A tryptophan juts from a helix of the target, the ECF RNA polymerase sigma factor SigH from Bacillota. A phenylalanine and several acidic residues share that helix, and a second tryptophan lies in a loop.

Target sequence: MDDIQYTERALGCERRLYRVAIALLRSDADAADAIQEAVFKGWMHREALRDGERFEAWLMRILVNECRNIQRKWKGRPEPLNEQIVSAQGAPDPALQDAIRRLPERLRLPLLLHHLEGYSLREISSILKIPETTAKSRLYQARSALRQALSPEVGR

Starting binder, three helices in 89 residues: DELKKEKLKQYLLYANKKRKEFREQLRELRKLIYEEAEKNGGKNDELVKKYEELKKQQEEFDKNFDKFLKSNFSPEEIKEMEKKLDELQ

Co-folded model of the target and the binder:
Amino acid sequence: MDDIQYTERALGCERRLYRVAIALLRSDADAADAIQEAVFKGWMHREALRDGERFEAWLMRILVNECRNIQRKWKGRPEPLNEQIVSAQGAPDPALQDAIRRLPERLRLPLLLHHLEGYSLREISSILKIPETTAKSRLYQARSALRQALSPEVGR
Amino acid sequence: DELKKEKLKQYLLYANKKRKEFREQLRELRKLIYEEAEKNGGKNDELVKKYEELKKQQEEFDKNFDKFLKSNFSPEEIKEMEKKLDELQ
Repeated sequence: MDDIQYTERALGCERRLYRVAIALLRSDADAADAIQEAVFKGWMHREALRDGERFEAWLMRILVNECRNIQRKWKGRPEPLNEQIVSAQGAPDPALQDAIRRLPERLRLPLLLHHLEGYSLREISSILKIPETTAKSRLYQARSALRQALSPEVGR
Repeated sequence: DELKKEKLKQYLLYANKKRKEFREQLRELRKLIYEEAEKNGGKNDELVKKYEELKKQQEEFDKNFDKFLKSNFSPEEIKEMEKKLDELQ
């Protein structure tokens, strides 16, 4: 993949990268830095993209890794999940946005990758560096939690 | 006490300033590496080495600063002050 092709493909991902980065980081500045770093690392290693691997999933894996590096550096310790982030996710329904906001990151991130960005379980497993069985279980838990939170009979 | 909280605030502000400086330097190096690759065809190994060295310095700063804070303040004190400073942005 040459530089022009890479740049065009990376620009096509930018909105998706932003939505994930802001879900993991506390500020727009950190999200922008993570995206710039991930795009740069992808550019440096663009020959490592295999046939059959989707460019967006490959670049998203690099982004998530960079976001987690930033999380460690900013806190000096593991960060608890931040409830402020979800409003930037572009969910159309305020009740759905609020329910997503309340999910822990380990459930919220697989949900966002699958539901909003269309990644398969295999891709989510690769992006998040977790077993496919774990990704499937977390998606099930996330959907179950949302169903309960949005039900009039349970959400009271 | 209030003096201890003020010291913690100043340490965190210092760290935030240093992290911003690292981010700016890294951004400038990425720009140079992109420009050299476009003009000359390929990556400039010396610039890439400088970039990786700066990344390592950033990581060492964060590691050393984290050790310093944990030796002088409780995790709760650090978390509370970080939250206050994030709200002020």

All structures and binding effects here are model predictions, not experimental findings. Each mutant edits the parent sequence, the best binder so far, and is compared with it.

The first mutant combines Asn16→Met, Arg30→Val and Ile78→Asp. On helix 1, Arg30 hydrogen-bonds to target Gln36, pairs with Glu37 and rests against Phe40; the other two make little contact. The mutant's predicted grip is far looser, with no reliable bound arrangement, and it is dropped. Valine's inability to replace arginine's polar contacts is a plausible cause, though no edit is isolated.

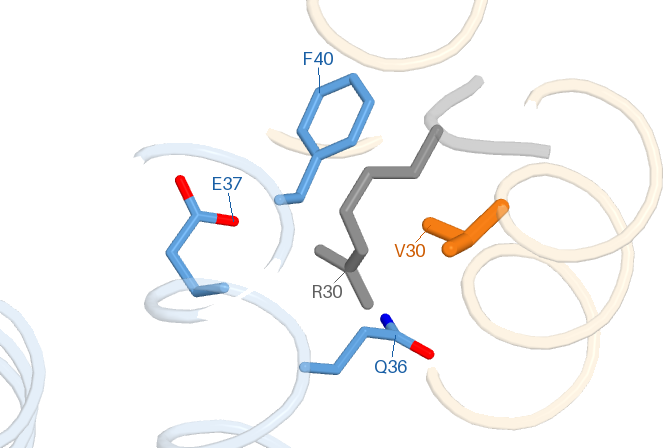
Arg30→Val beside target Gln36, Glu37 and Phe40, with the old side chain gray, the new one orange and target residues blue. Dashes in these pictures mark polar contacts in a single prediction; only those that persist from model to model count as bonds in the text.

Next come Asp62→Phe, on helix 2 against target Lys73, and Glu82→Tyr, on helix 3 at a salt bridge with target Arg77. Predicted binding improves, and both edits join the parent sequence. Phe62 still meets Lys73, Tyr82 lies against target Trp74 and Gly76, and binder Arg30 now also packs against target Gln36. Broad aromatic rings may cover this loop better than carboxylates do.

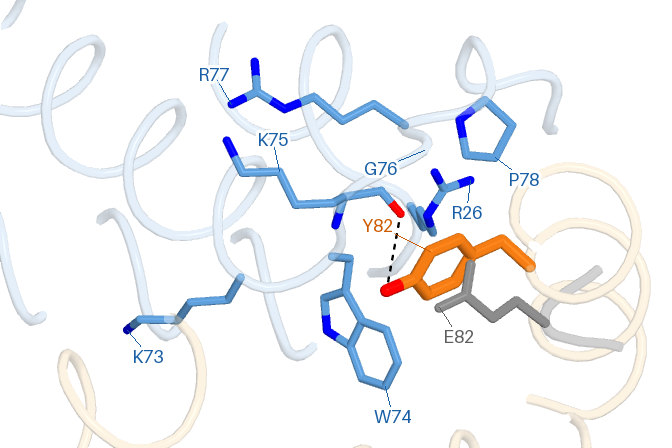
Glu82→Tyr with target Arg26 and the loop from Lys73 to Pro78.

Asp86→Ala removes a helix 3 salt bridge to target Arg26. It yields a binder expected to grip about as firmly, so the parent sequence stays. The binder shifts: Ala86 grazes target Pro80, Tyr82 leaves its loop partners, and Asn16 and Arg19 reach target Leu81 and Glu79, respectively. Gains may offset losses.

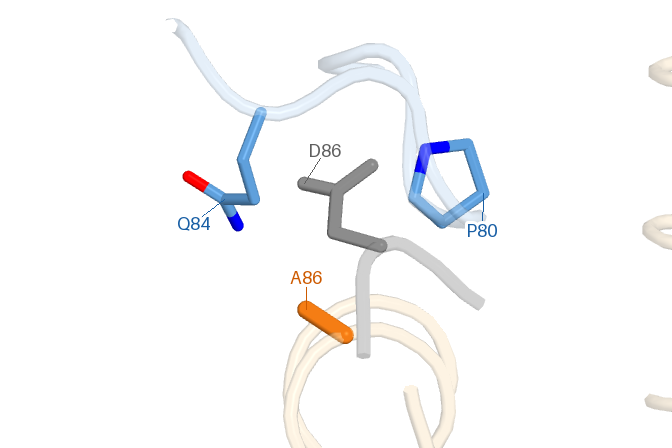
Asp86→Ala near target Pro80 and Gln84, with the old binder overlaid on the new pose.

Asp86→Ala returns alongside Arg19→Ile and Lys43→Pro. Arg19, on helix 1, pairs with target Asp30 and touches Trp74. Lys43, in a binder loop, lies against target Trp43 and Met44 and hydrogen-bonds to the latter's backbone. Computed affinity is similar, and nothing is adopted. Both salt bridges and the hydrogen bond go, but Ile19 and Pro43 preserve the packing, suggesting that nonpolar contact does much of the work at those two positions.

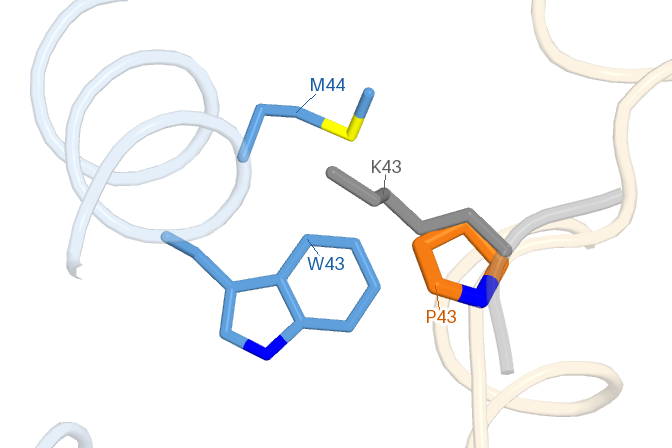
Lys43→Pro beside target Trp43 and Met44.

Tyr34→Lys and Ala37→Gly alter helix 1 where both residues touch target Trp43 and the tyrosine also meets Phe40. The modelled grip is far looser, and the mutant is discarded. Lys34 retains only Trp43, while Gly37 has no lasting contact. The pose moves, costing binder Arg19 and Arg23 contacts and bringing Glu38 near the like-charged target Asp3. Thinner cover over the aromatic patch probably hurts, and glycine may also loosen the helix.

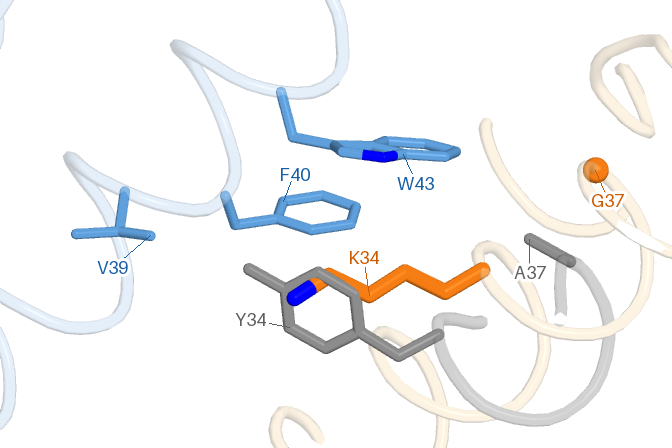
Tyr34→Lys and Ala37→Gly with target Val39, Phe40 and Trp43.

Asn16→Ser changes a residue that brushes target Trp74, while Lys55→Leu replaces a helix 2 partner of target Glu37 and Glu66. Predicted binding weakens, so neither is kept. Ser16 makes no steady contact, Leu55 only skims target Glu37 and Lys41, and binder Arg30 loses its packing against target Gln36. The likelier cost is removing a positive charge from between two carboxylates.

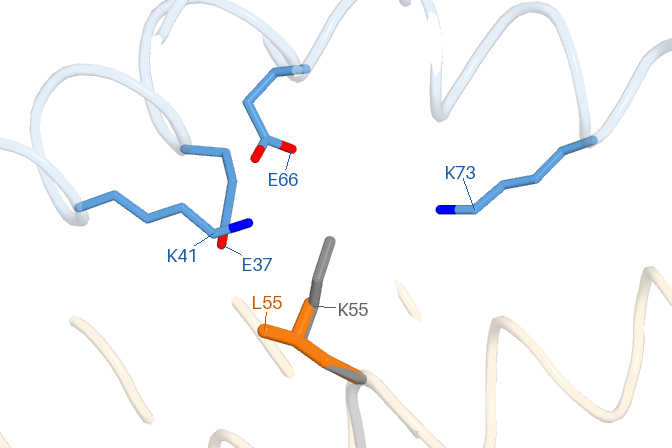
Lys55→Leu among target Glu37, Lys41, Glu66 and Lys73.

Arg23→Met, Tyr51→Arg and Tyr82→Trp place an edit on each helix. Arg23 pairs with target Asp30 and touches Asp33; Tyr51 hydrogen-bonds to target Glu37 and leans on Phe40; Tyr82 covers target Trp74 and Gly76. The resulting binder is predicted to grip far less firmly and is set aside. Without a trustworthy pose, disruption along the target's acidic helix is only a reasonable guess.

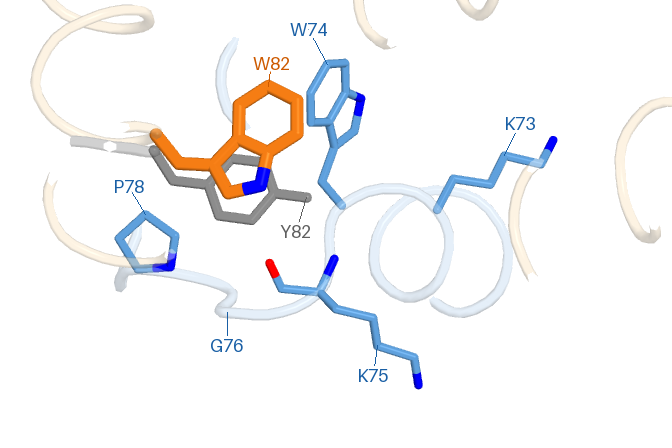
Tyr82→Trp, overlaid on the parent's pose, near target Lys73, Trp74, Lys75, Gly76 and Pro78.

Arg23→Gln, Arg27→Asn and Arg30→Tyr replace a row of helix 1 arginines whose target partners include Asp30, Gln36 and Glu37, respectively. Computed affinity is far lower, no dependable pose emerges, and the parent sequence stands. Stripping so much positive charge from opposite an acidic surface probably removes an important attraction.

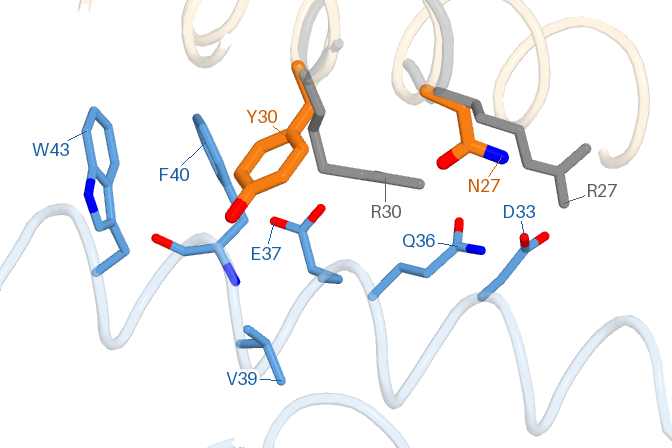
Arg30→Tyr and Arg27→Asn, overlaid on the parent's pose, with target Asp33, Gln36, Glu37 and Phe40.

Asp66→Asn changes a helix 2 residue with no steady target contact. The predicted grip is tighter, and the edit is carried forward. Asn66 hydrogen-bonds to the backbone of target Lys73. An amide can donate a hydrogen bond to a backbone carbonyl, whereas a charged carboxylate cannot, which likely explains the gain.

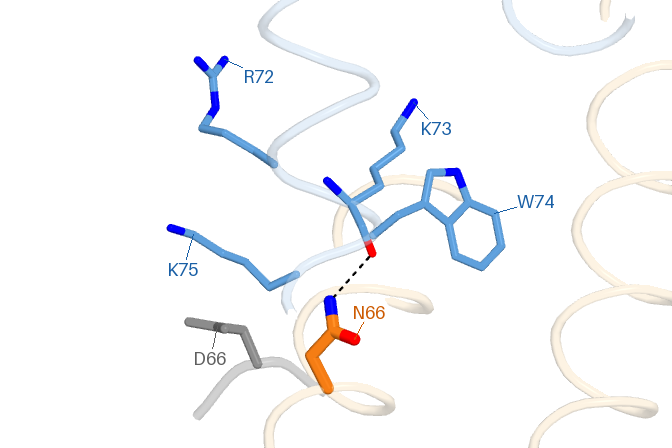
Asp66→Asn beside target Arg72, Lys73, Trp74 and Lys75.

The next mutant carries Arg19→Ala, Arg27→Gln and Lys83→Arg. Arg19 contacts target Asp30 and Trp74 but sits near the like-charged Arg77. Arg27 and Lys83, the latter on helix 3, merely graze target Gln36 and Pro78, respectively. Modelled binding improves, and all three enter the parent sequence.

Ala19 still touches Trp74, Gln27 hydrogen-bonds to Gln36, and Arg83 remains peripheral. Binder Phe65 gains target Trp74 and Asn66 bonds to the target's Lys75 backbone, though Lys55 loses packing against target Glu37. Relieved repulsion and the new hydrogen bonds may both contribute; the credit cannot be divided.

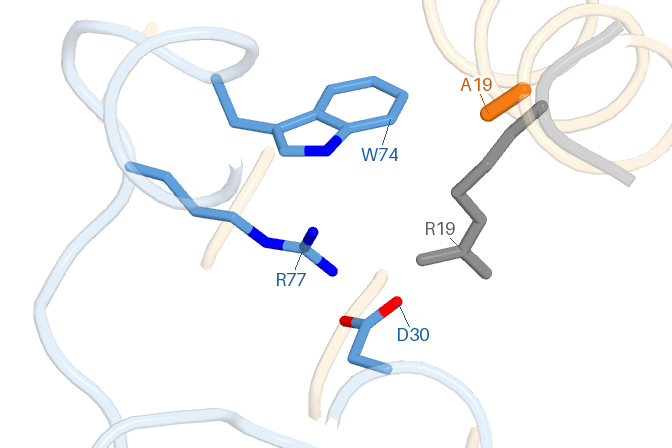
Arg19→Ala with target Asp30, Trp74 and Arg77.

Arg30→His and Ala37→Pro come together. Arg30 now bridges target Asp33 and Glu37 besides contacting Gln36 and Phe40, and Ala37 touches target Trp43. The pair yields a binder expected to grip far less firmly, with no convincing pose, and is rejected. Histidine is shorter and mostly uncharged, and proline disrupts helices, so either could be responsible.

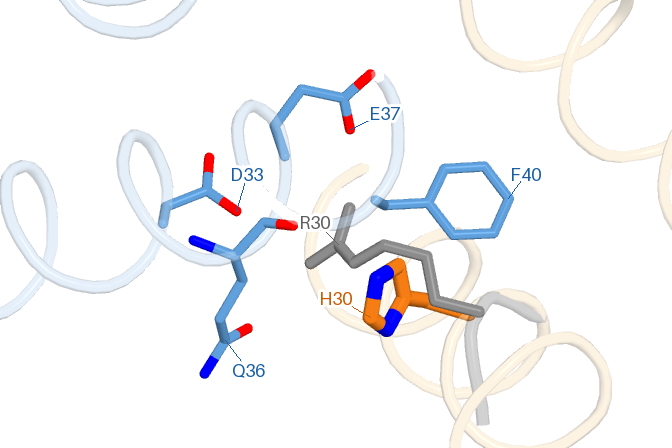
Arg30→His, overlaid on the parent's pose, with target Asp33, Gln36, Glu37 and Phe40.

Ile33→Val trims a helix 1 side chain nestled against target Phe40 and Trp43. Predicted affinity is similar, and isoleucine stays. Valine reaches both rings, so the extra carbon appears dispensable.

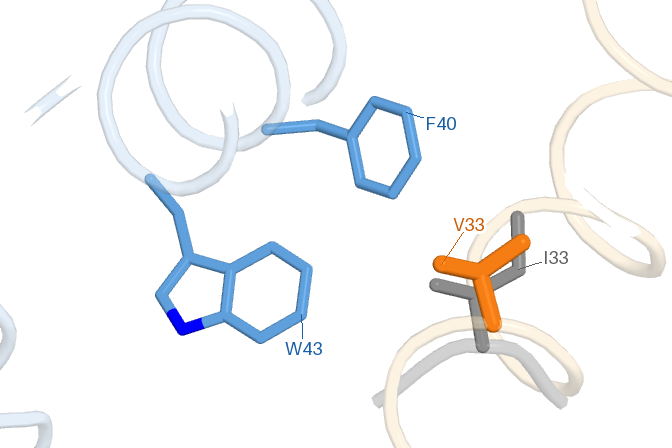
Ile33→Val beside target Phe40 and Trp43.

Arg30→His reappears with Tyr34→Ser, altering both the bridges to target Asp33 and Glu37 and the cover over Phe40 and Trp43. The computed grip is far looser, the placement is uncertain, and neither edit is kept. Every mutant lacking Arg30 has fared this poorly, which suggests it matters, although each carries other edits too.

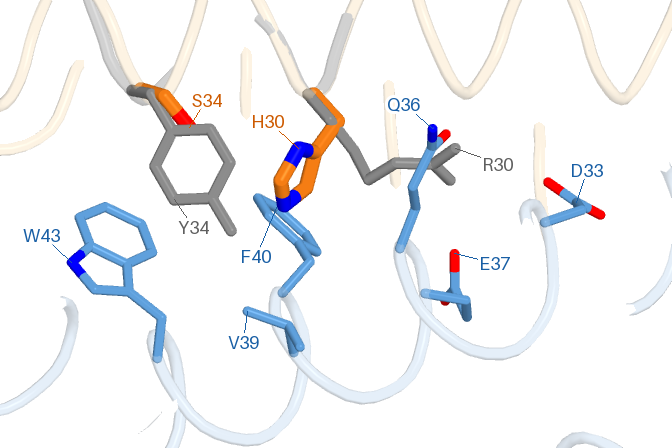
Arg30→His and Tyr34→Ser, overlaid on the parent's pose, with target Asp33, Gln36, Glu37, Phe40 and Trp43.

Gln27→Arg replaces a hydrogen-bond partner of target Gln36, while Tyr34→Phe and Tyr51→Phe remove hydroxyls from two rings touching target Phe40. Predicted binding weakens, leaving the parent sequence unchanged. Arg27 scarcely reaches Gln36, Phe34 keeps target Trp43 but loses Phe40, and Phe51 keeps Phe40 but loses the hydrogen bond to target Glu37. Any of these losses could contribute.

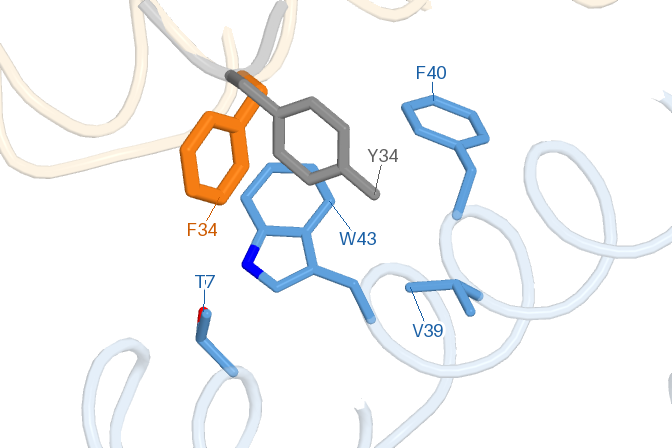
Tyr34→Phe among target Thr7, Val39, Phe40 and Trp43.

Gln58→Glu puts a charge on a helix 2 residue lying against target Lys73. It yields a binder modelled to grip about as firmly, so glutamine remains. Glu58 keeps the packing and adds a salt bridge to Lys73, perhaps earning no more than it costs to pull water from the charges.

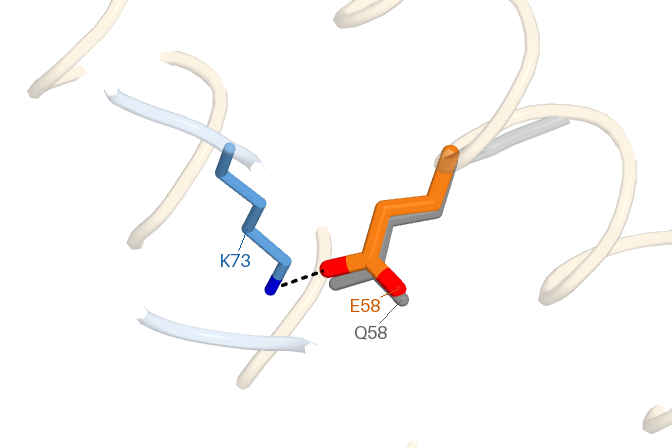
Gln58→Glu beside target Lys73.

The best design carries Arg19→Ala, Arg27→Gln, Asp62→Phe, Asp66→Asn, Glu82→Tyr and Lys83→Arg. It is predicted to bind far better than the starting binder, with a confidently modelled interface.

Final sequence: DELKKEKLKQYLLYANKKAKEFREQLQELRKLIYEEAEKNGGKNDELVKKYEELKKQQEEFFKNFNKFLKSNFSPEEIKEMYRKLDELQ

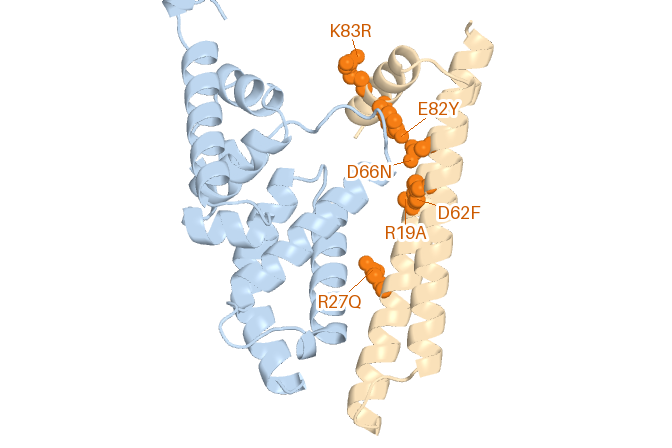
The final complex, with the target pale blue, the binder pale orange and side chains that differ from the start as orange spheres.

The predictions favor a binder that matches three surfaces. Opposite target Asp30, Asp33, Gln36 and Glu37, they favor long positive side chains at binder positions 23, 30 and 55, with hydrogen bonds from Gln27 and Tyr51. Over target Phe40, Trp43 and Met44, they favor nonpolar cover from binder Tyr34, Ala37, isoleucine or valine at 33, and the carbon atoms of residue 43. Along the target's Trp74 loop, they favor aromatic rings at binder positions 62 and 82, an amide at 66 and perhaps a small neutral residue at 19.

They disfavor neutralizing the positive face, thinning the cover on the aromatic patch, and placing glycine or proline at helical position 37, though these lessons rest on combined edits. Salt bridges from binder positions 58 and 86 appear optional.